Interviewer: The target is D-alanyl-D-alanine dipeptidase: MPIFTRRVRALAVTLAATAGLAVPMPAQAAPSKAFVALSDVAPSILQDIRYDTRHNFVGRRIDGYRQPLCILTRQAAEGLRKAQAELLRQGYTLKVYDCYRPQRAVDHFVRWAKDLADEKMKAEFYPDVAKDRLFADGYIAEKSGHSRGSTMDLTLVRLPPPFQRPYVPGEPLQACFAPRDQRFPDNTVDMGTGYDCFDPLAHTDNPAITGTARQHRDLLRSTMAAAGFRNLPEEWWHFTLNGEPFPDTYFDFPVSRGSLH

The starting nanobody, numbered sequentially, is: QVQLQESGGGLVQAGGSLRLSCAASGSTIKNFAVGWYRQAPGKQRELVAVIIAEVTFYADSVKGRFTISRDNAKNTVYLQMDSLRPEDTAVYYCNALDTRLPTANYWGQGTQVTVSS

Folding the sequences together gives this model.
């Protein structure tokens, strides 16, 4: 029987005196012990939780992010621990940009995409995409795999991790597909674009991506595949656990330690 | 804000040993990538060793002679330096990078190590 709020049971009482009806689990609460903070499972993985900051394609903290945490299903977090162990042997660490994303955060992206006047982050994240095309071109969707709890956005960082200067709101923006030395100096290895680059260059197998950036994308994908994750072909950073424990549930609890139990 | 204080430097004969300490205050560093760097006069600062969680990494020039370790109860990272050579002479700096916020990067003031022949 899915998790049931006491309010739903009260509604059923007015209809009939039967106690046997199944109630769907509320998407606003994490199932007991099903979700973990990644830092409790794999503390060596770096975290740069962009949607809890102003450095993202919207330009403000996204609805539902209350702390800069990577929250994942336990199974996905254990898969990342396996991938991390292999990468550490090779002189790399993972860095996550996003993990579980509440549905209210996805709804925020939808409202933002419909606000055509708000283009303050366009110069970095979608310089070549008209904002009124973001839905039609598939960059923004009304449902995200991230809300199922076993999807993450991540990259590689070489050990020892280089310094990464903070983003300063209002600073001049650099296109996410500019040459490496002209992009925001994220301490990631070169992947050919920055994170959340709404551009065909972000497609994992784009043939314009060559050299060390090609090697880095291939290393990330092969290591994640060996750990049980599949890549989204349109986004070099995006991976989902094979055999997700919640393949049909889009959760809406906030990103906070208070959501974990 | 994390503040780092190095100690344990000094003058030592070649072949000798020293233990450097990097004591942190202001916040626990158990979730930090903590590294030792050194800078000899006229040279660029270079990595010596780093510890992240339980994983250690060493520069080739110090492998087998230096050991990095962490004592979370004392909020301190150590560099045990054995079989010291004159070329190990430098100011040694501690660096801590918060793995949960990689823009949170802190340096100590440094401690002098001098190895005489």

Designer: Every structure and binding outcome here comes from a predictive model, and none is measured.

Interviewer: The first mutant is R100Q, in the binder's CDR3, where the arginine only grazes the target's Q47. What happens?

Designer: The calculation favors it, so it becomes the parent. Q100 lies against Q47 and hydrogen-bonds to it, probably because a shorter, neutral amide pairs more easily with that glutamine.

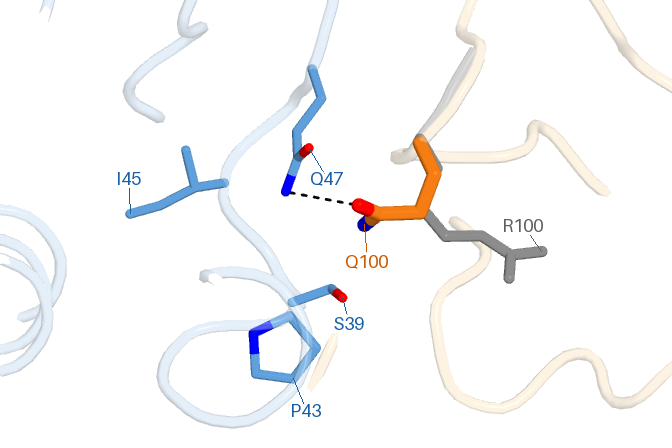
R100Q near target S39, P43, I45 and Q47, with the old side chain gray, the new one orange and target residues blue. Here and below, any dashes link polar atoms that lie close in one sampled model; the discussion ignores those that don't recur across predictions.

Interviewer: What about I52N with F57I? These CDR2 residues rest on the target's S44 and L159, respectively.

Designer: The pair is strongly disfavored, and no reliable binding mode emerges. Losing nonpolar surface at both positions may be responsible, but their effects can't be separated.

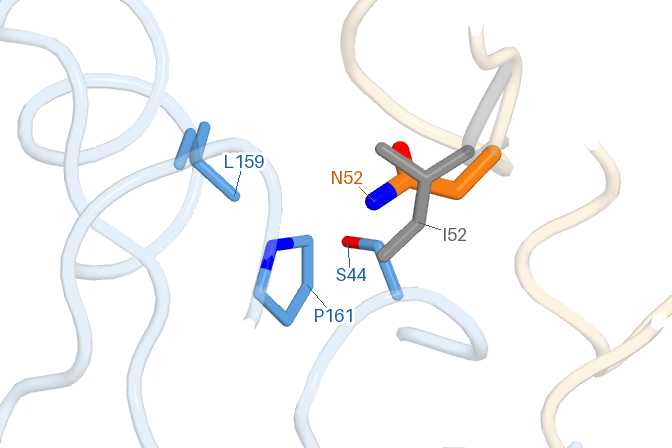
I52N, overlaid on the parent's pose, near target S44, L159 and P161.

Interviewer: CDR3's T99 hydrogen-bonds to the target's P43 backbone, touches L46 and pairs backbone to backbone with Q47. How does T99M fare?

Designer: It is disfavored. Methionine contacts S44 and L46 and keeps the backbone pairing, but the bond to P43 goes, as does Q100's to Q47. The missing threonine hydroxyl is a likely cause.

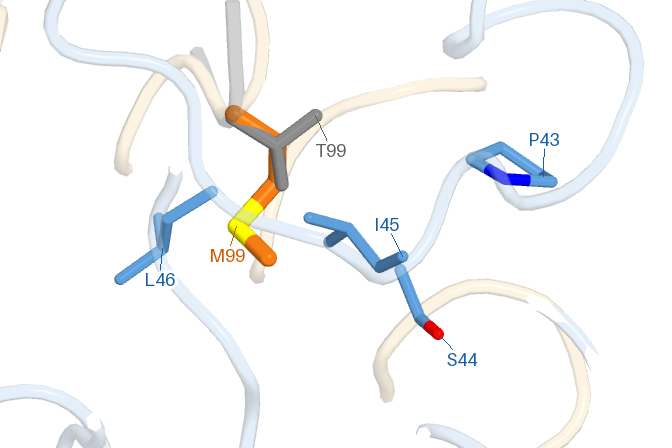
T99M beside target P43, S44, I45 and L46.

Interviewer: Take V50E with T103P. In CDR2, V50 sits on the target's P160, while CDR3's T103 meets Q164 and P166.

Designer: The calculation heavily disfavors this mutant and cannot place it with confidence. A charge against the nonpolar P160 could be costly, and so could a proline constraining CDR3.

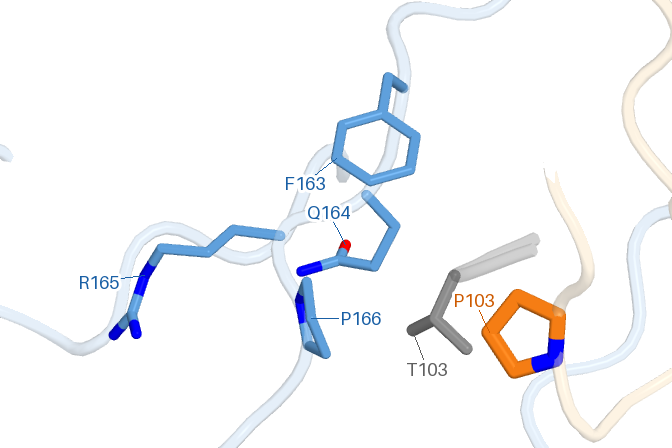
T103P, overlaid on the parent's pose, near target F163, Q164, R165 and P166.

Interviewer: And A53L, where the CDR2 alanine just brushes the target's S44?

Designer: That is disfavored. Leucine reaches the target's P43, but the binder's V55 comes away from target L88. The added bulk may displace CDR2, trading one contact for another.

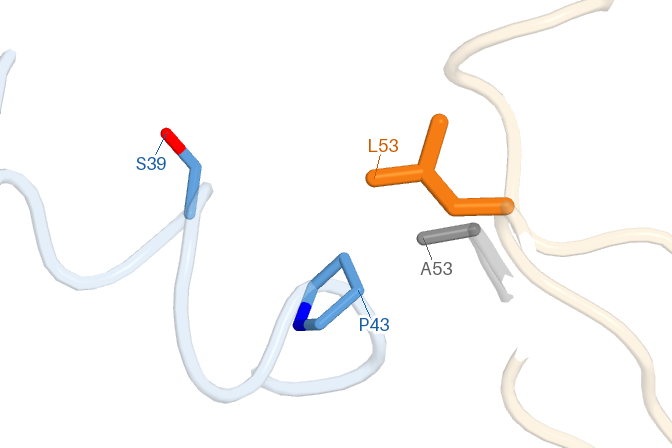
A53L near target S39 and P43, with the parent overlaid on the mutant's pose.

Interviewer: In the parent, CDR3's L97 lightly touches the target's P161, P162 and F163. What does L97F do?

Designer: The calculation disfavors it. The ring settles against L46 and P161, and the binder gains contacts with P43, L88 and R165. However, the T99–P43 and Q100–Q47 hydrogen bonds disappear, and binder N105 leaves target F163. Accommodating the ring seems to disturb the rest of CDR3.

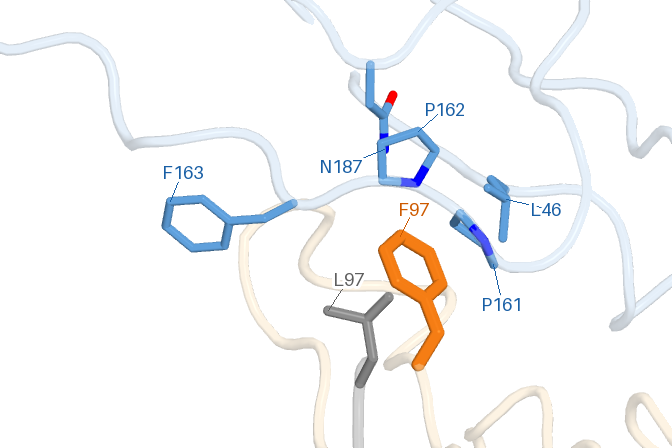
L97F among target L46, P161, P162, F163 and N187.

Interviewer: Suppose T99A and T103G come together, changing the threonine at the target's P43, L46 and Q47 and the one at Q164 and P166?

Designer: They are strongly disfavored, and the binder shifts. A99 retains L46 and the backbone pairing, G103 hardly reaches the target, and the T99–P43 and Q100–Q47 bonds are lost. The absent hydroxyl at 99 and a more flexible loop could both contribute.

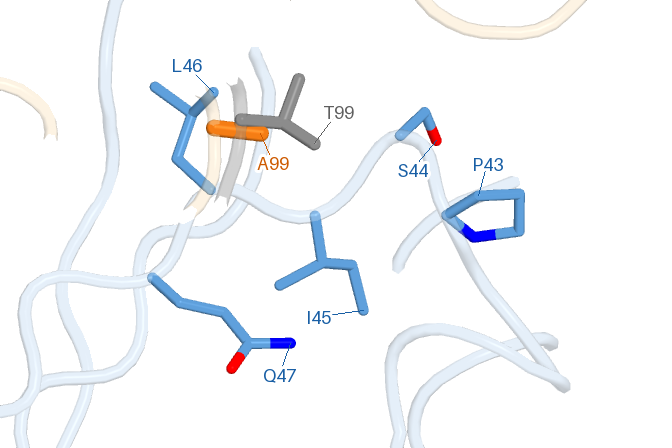
T99A beside target P43, S44, I45, L46 and Q47.

Interviewer: How about P102V? That CDR3 proline lies against the target's Q47 and D48.

Designer: This mutation is favored and joins the parent. Valine keeps D48 and contacts L46 in place of Q47. A compact branched group plausibly suits the leucine, and removing proline may relax the backbone.

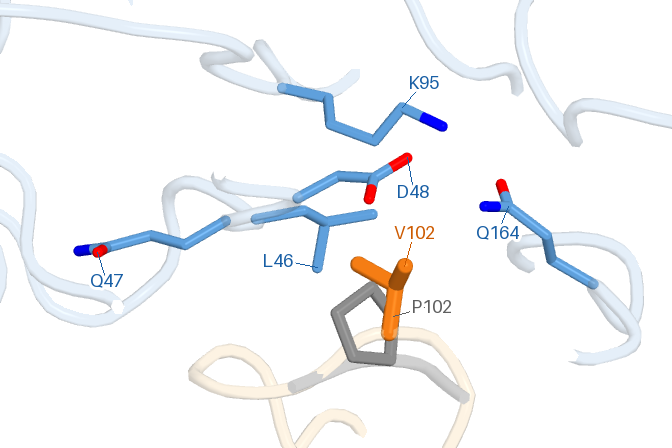
P102V among target L46, Q47, D48, K95 and Q164.

Interviewer: Consider N31D with V55E. CDR1's N31 touches the target's P43, and CDR2's V55 touches L88.

Designer: Together they are disfavored by a wide margin. D31 only skims P43, and E55 finds no lasting partner. Carboxylates probably prefer water to these nonpolar surfaces, though either mutation could dominate.

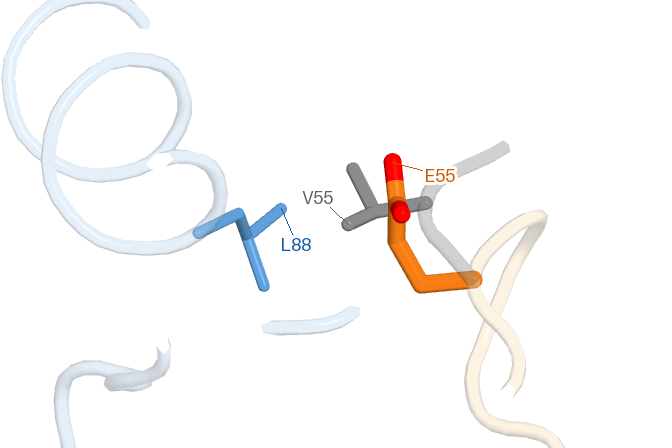
V55E near target L88.

Interviewer: What of T99I? The threonine now contacts the target's S44 as well as P43, L46 and Q47.

Designer: It comes out disfavored. Isoleucine holds L46 and the backbone pairing but loses S44 and the P43 hydrogen bond. Binder N31 also leaves P43, while A53 reaches it and T103 meets target R165. Branching alone apparently cannot replace the hydroxyl.

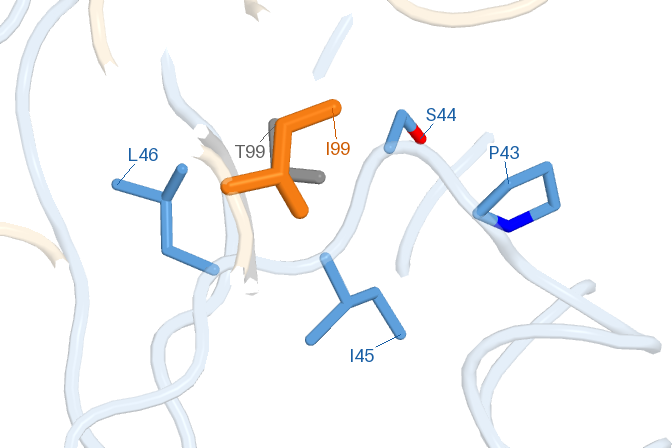
T99I beside target P43, S44, I45 and L46.

Interviewer: And V102Y, replacing the valine that sits on the target's L46 and D48?

Designer: The calculation strongly disfavors it. Tyrosine keeps D48 and hydrogen-bonds to Q164, but gives up L46. The ring may be too large for valine's niche, and the new bond does not appear to compensate.

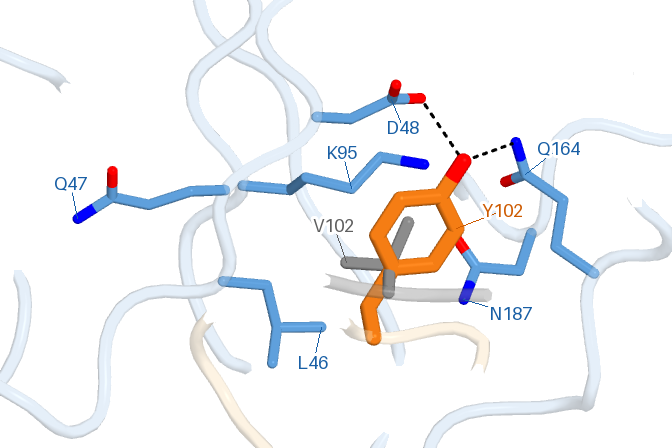
V102Y among target L46, Q47, D48, K95, Q164 and N187.

Interviewer: CDR3's L101 makes only glancing contact with the target's Q47. What is the verdict on L101P?

Designer: It is heavily disfavored, with no dependable docked structure. So faint a contact hardly explains that. More likely, proline restricts the backbone in a way this loop cannot accept.

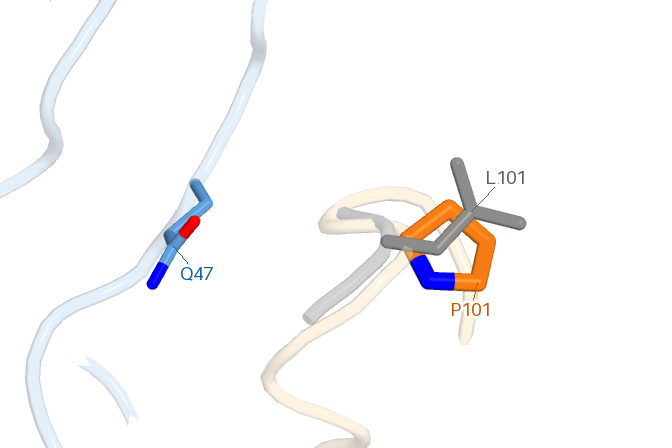
L101P near target Q47.

Interviewer: Then T103I, where the threonine currently rests on the target's P166?

Designer: The calculation rates it about level, so the parent stays. Isoleucine also rests on P166, and the binder's V102 gains a backbone hydrogen bond with target Q47. This position seems able to do without a hydroxyl.

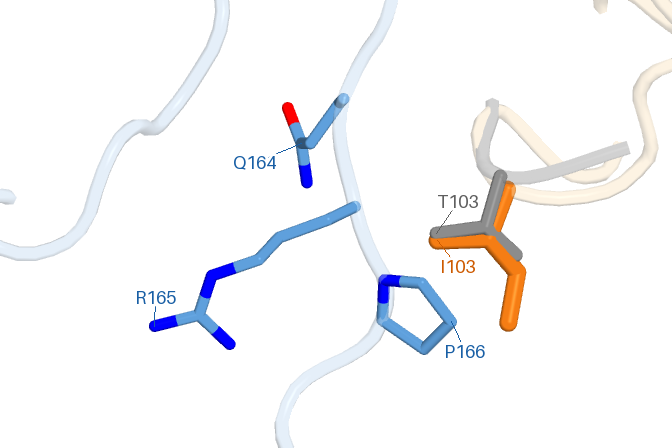
T103I beside target Q164, R165 and P166.

Interviewer: What if F32Y accompanies T99I? CDR1's F32 has no persistent target contact, while T99 engages P43, S44, L46 and Q47.

Designer: The pair is neither favored nor disfavored, and isn't kept. Y32 stays off the target, and I99 again loses the P43 bond. Binder N31 leaves P43, A53 gains P43 and S44, and V102 gains Q164. Since T99I alone is disfavored, F32Y seems to offset it, though the contacts don't establish how.

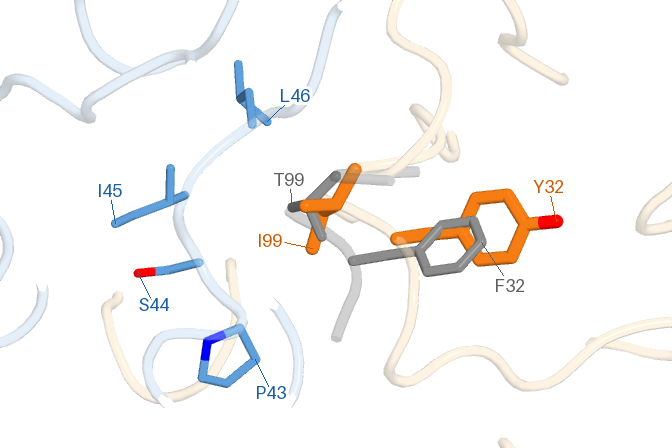
T99I, in the mutant also carrying F32Y, near target P43, S44, I45 and L46.

Interviewer: CDR1's A33 has no consistent partner on the target. How does A33V do?

Designer: It is favored by the calculation and carried forward. Valine reaches the target's P161, while binder N95 and W107 gain F163 and V102 gains K95. A little more nonpolar volume probably fills a gap and seats the binder against this proline-rich loop.

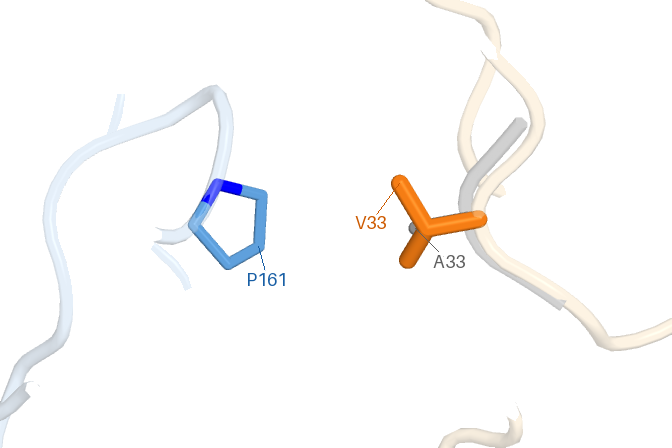
A33V beside target P161.

Interviewer: And T28A with F57Y? CDR1's T28 makes no regular contact, and CDR2's F57 lies on the target's G91 and L159.

Designer: The calculation favors the pair, and both are kept. A28 remains off the target, while Y57 moves onto P160. Binder I52 gains target T93, and N31 loses P43. Aromatic rings often sit well on proline, which may help, but neither mutation appears alone to settle the credit.

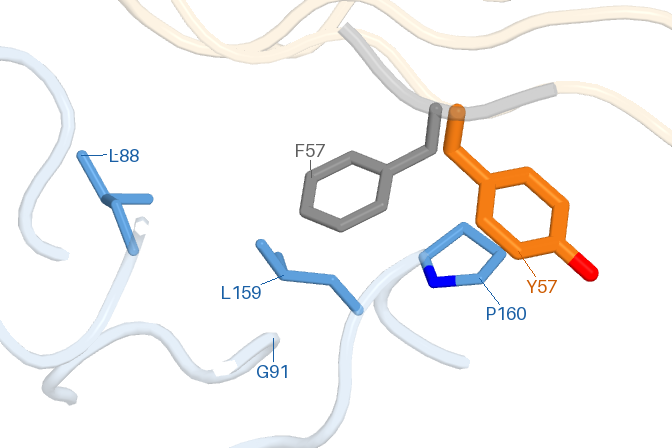
F57Y among target L88, G91, L159 and P160.

Interviewer: Which design is best overall?

Designer: That last mutant, carrying T28A, A33V, F57Y, R100Q and P102V. The calculation favors it far above the start and is confident in its interface. Its sequence is: QVQLQESGGGLVQAGGSLRLSCAASGSAIKNFVVGWYRQAPGKQRELVAVIIAEVTYYADSVKGRFTISRDNAKNTVYLQMDSLRPEDTAVYYCNALDTQLVTANYWGQGTQVTVSS

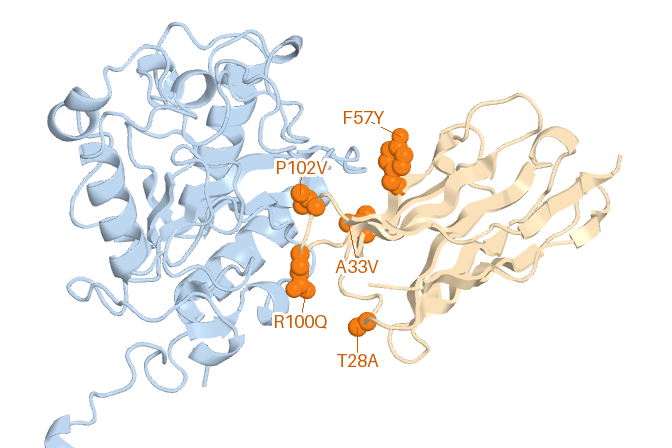
The final complex, with the target pale blue, the binder pale orange and side chains that differ from the start as orange spheres.

Interviewer: So what does this target want from a binder?

Designer: The predictions favor engaging two loops. Along the target's P43 to D48, binder T99 supplies a hydrogen bond to the P43 backbone and backbone pairing with Q47, and a compact valine at 102 covers L46 and D48. Glutamine is preferred to arginine at 100, although it ends up against S39 without its earlier Q47 bond.

Along the target's L159 to P166, the predictions favor largely nonpolar and aromatic cover. Binder L47, V50 and Y57 meet P160, V33 meets P161, and Y37, N95, N105 and W107 surround F163. Threonine or isoleucine serves at 103, against P166. Nearby, the binder's aliphatic I52 and V55 cover target L88.

They disfavor extra bulk at binder positions 53, 97 and 102, proline at 101, and usually the loss of the hydroxyl at 99. Acidic or polar replacements in CDR2's nonpolar contacts also look risky, though that evidence comes only from double mutants.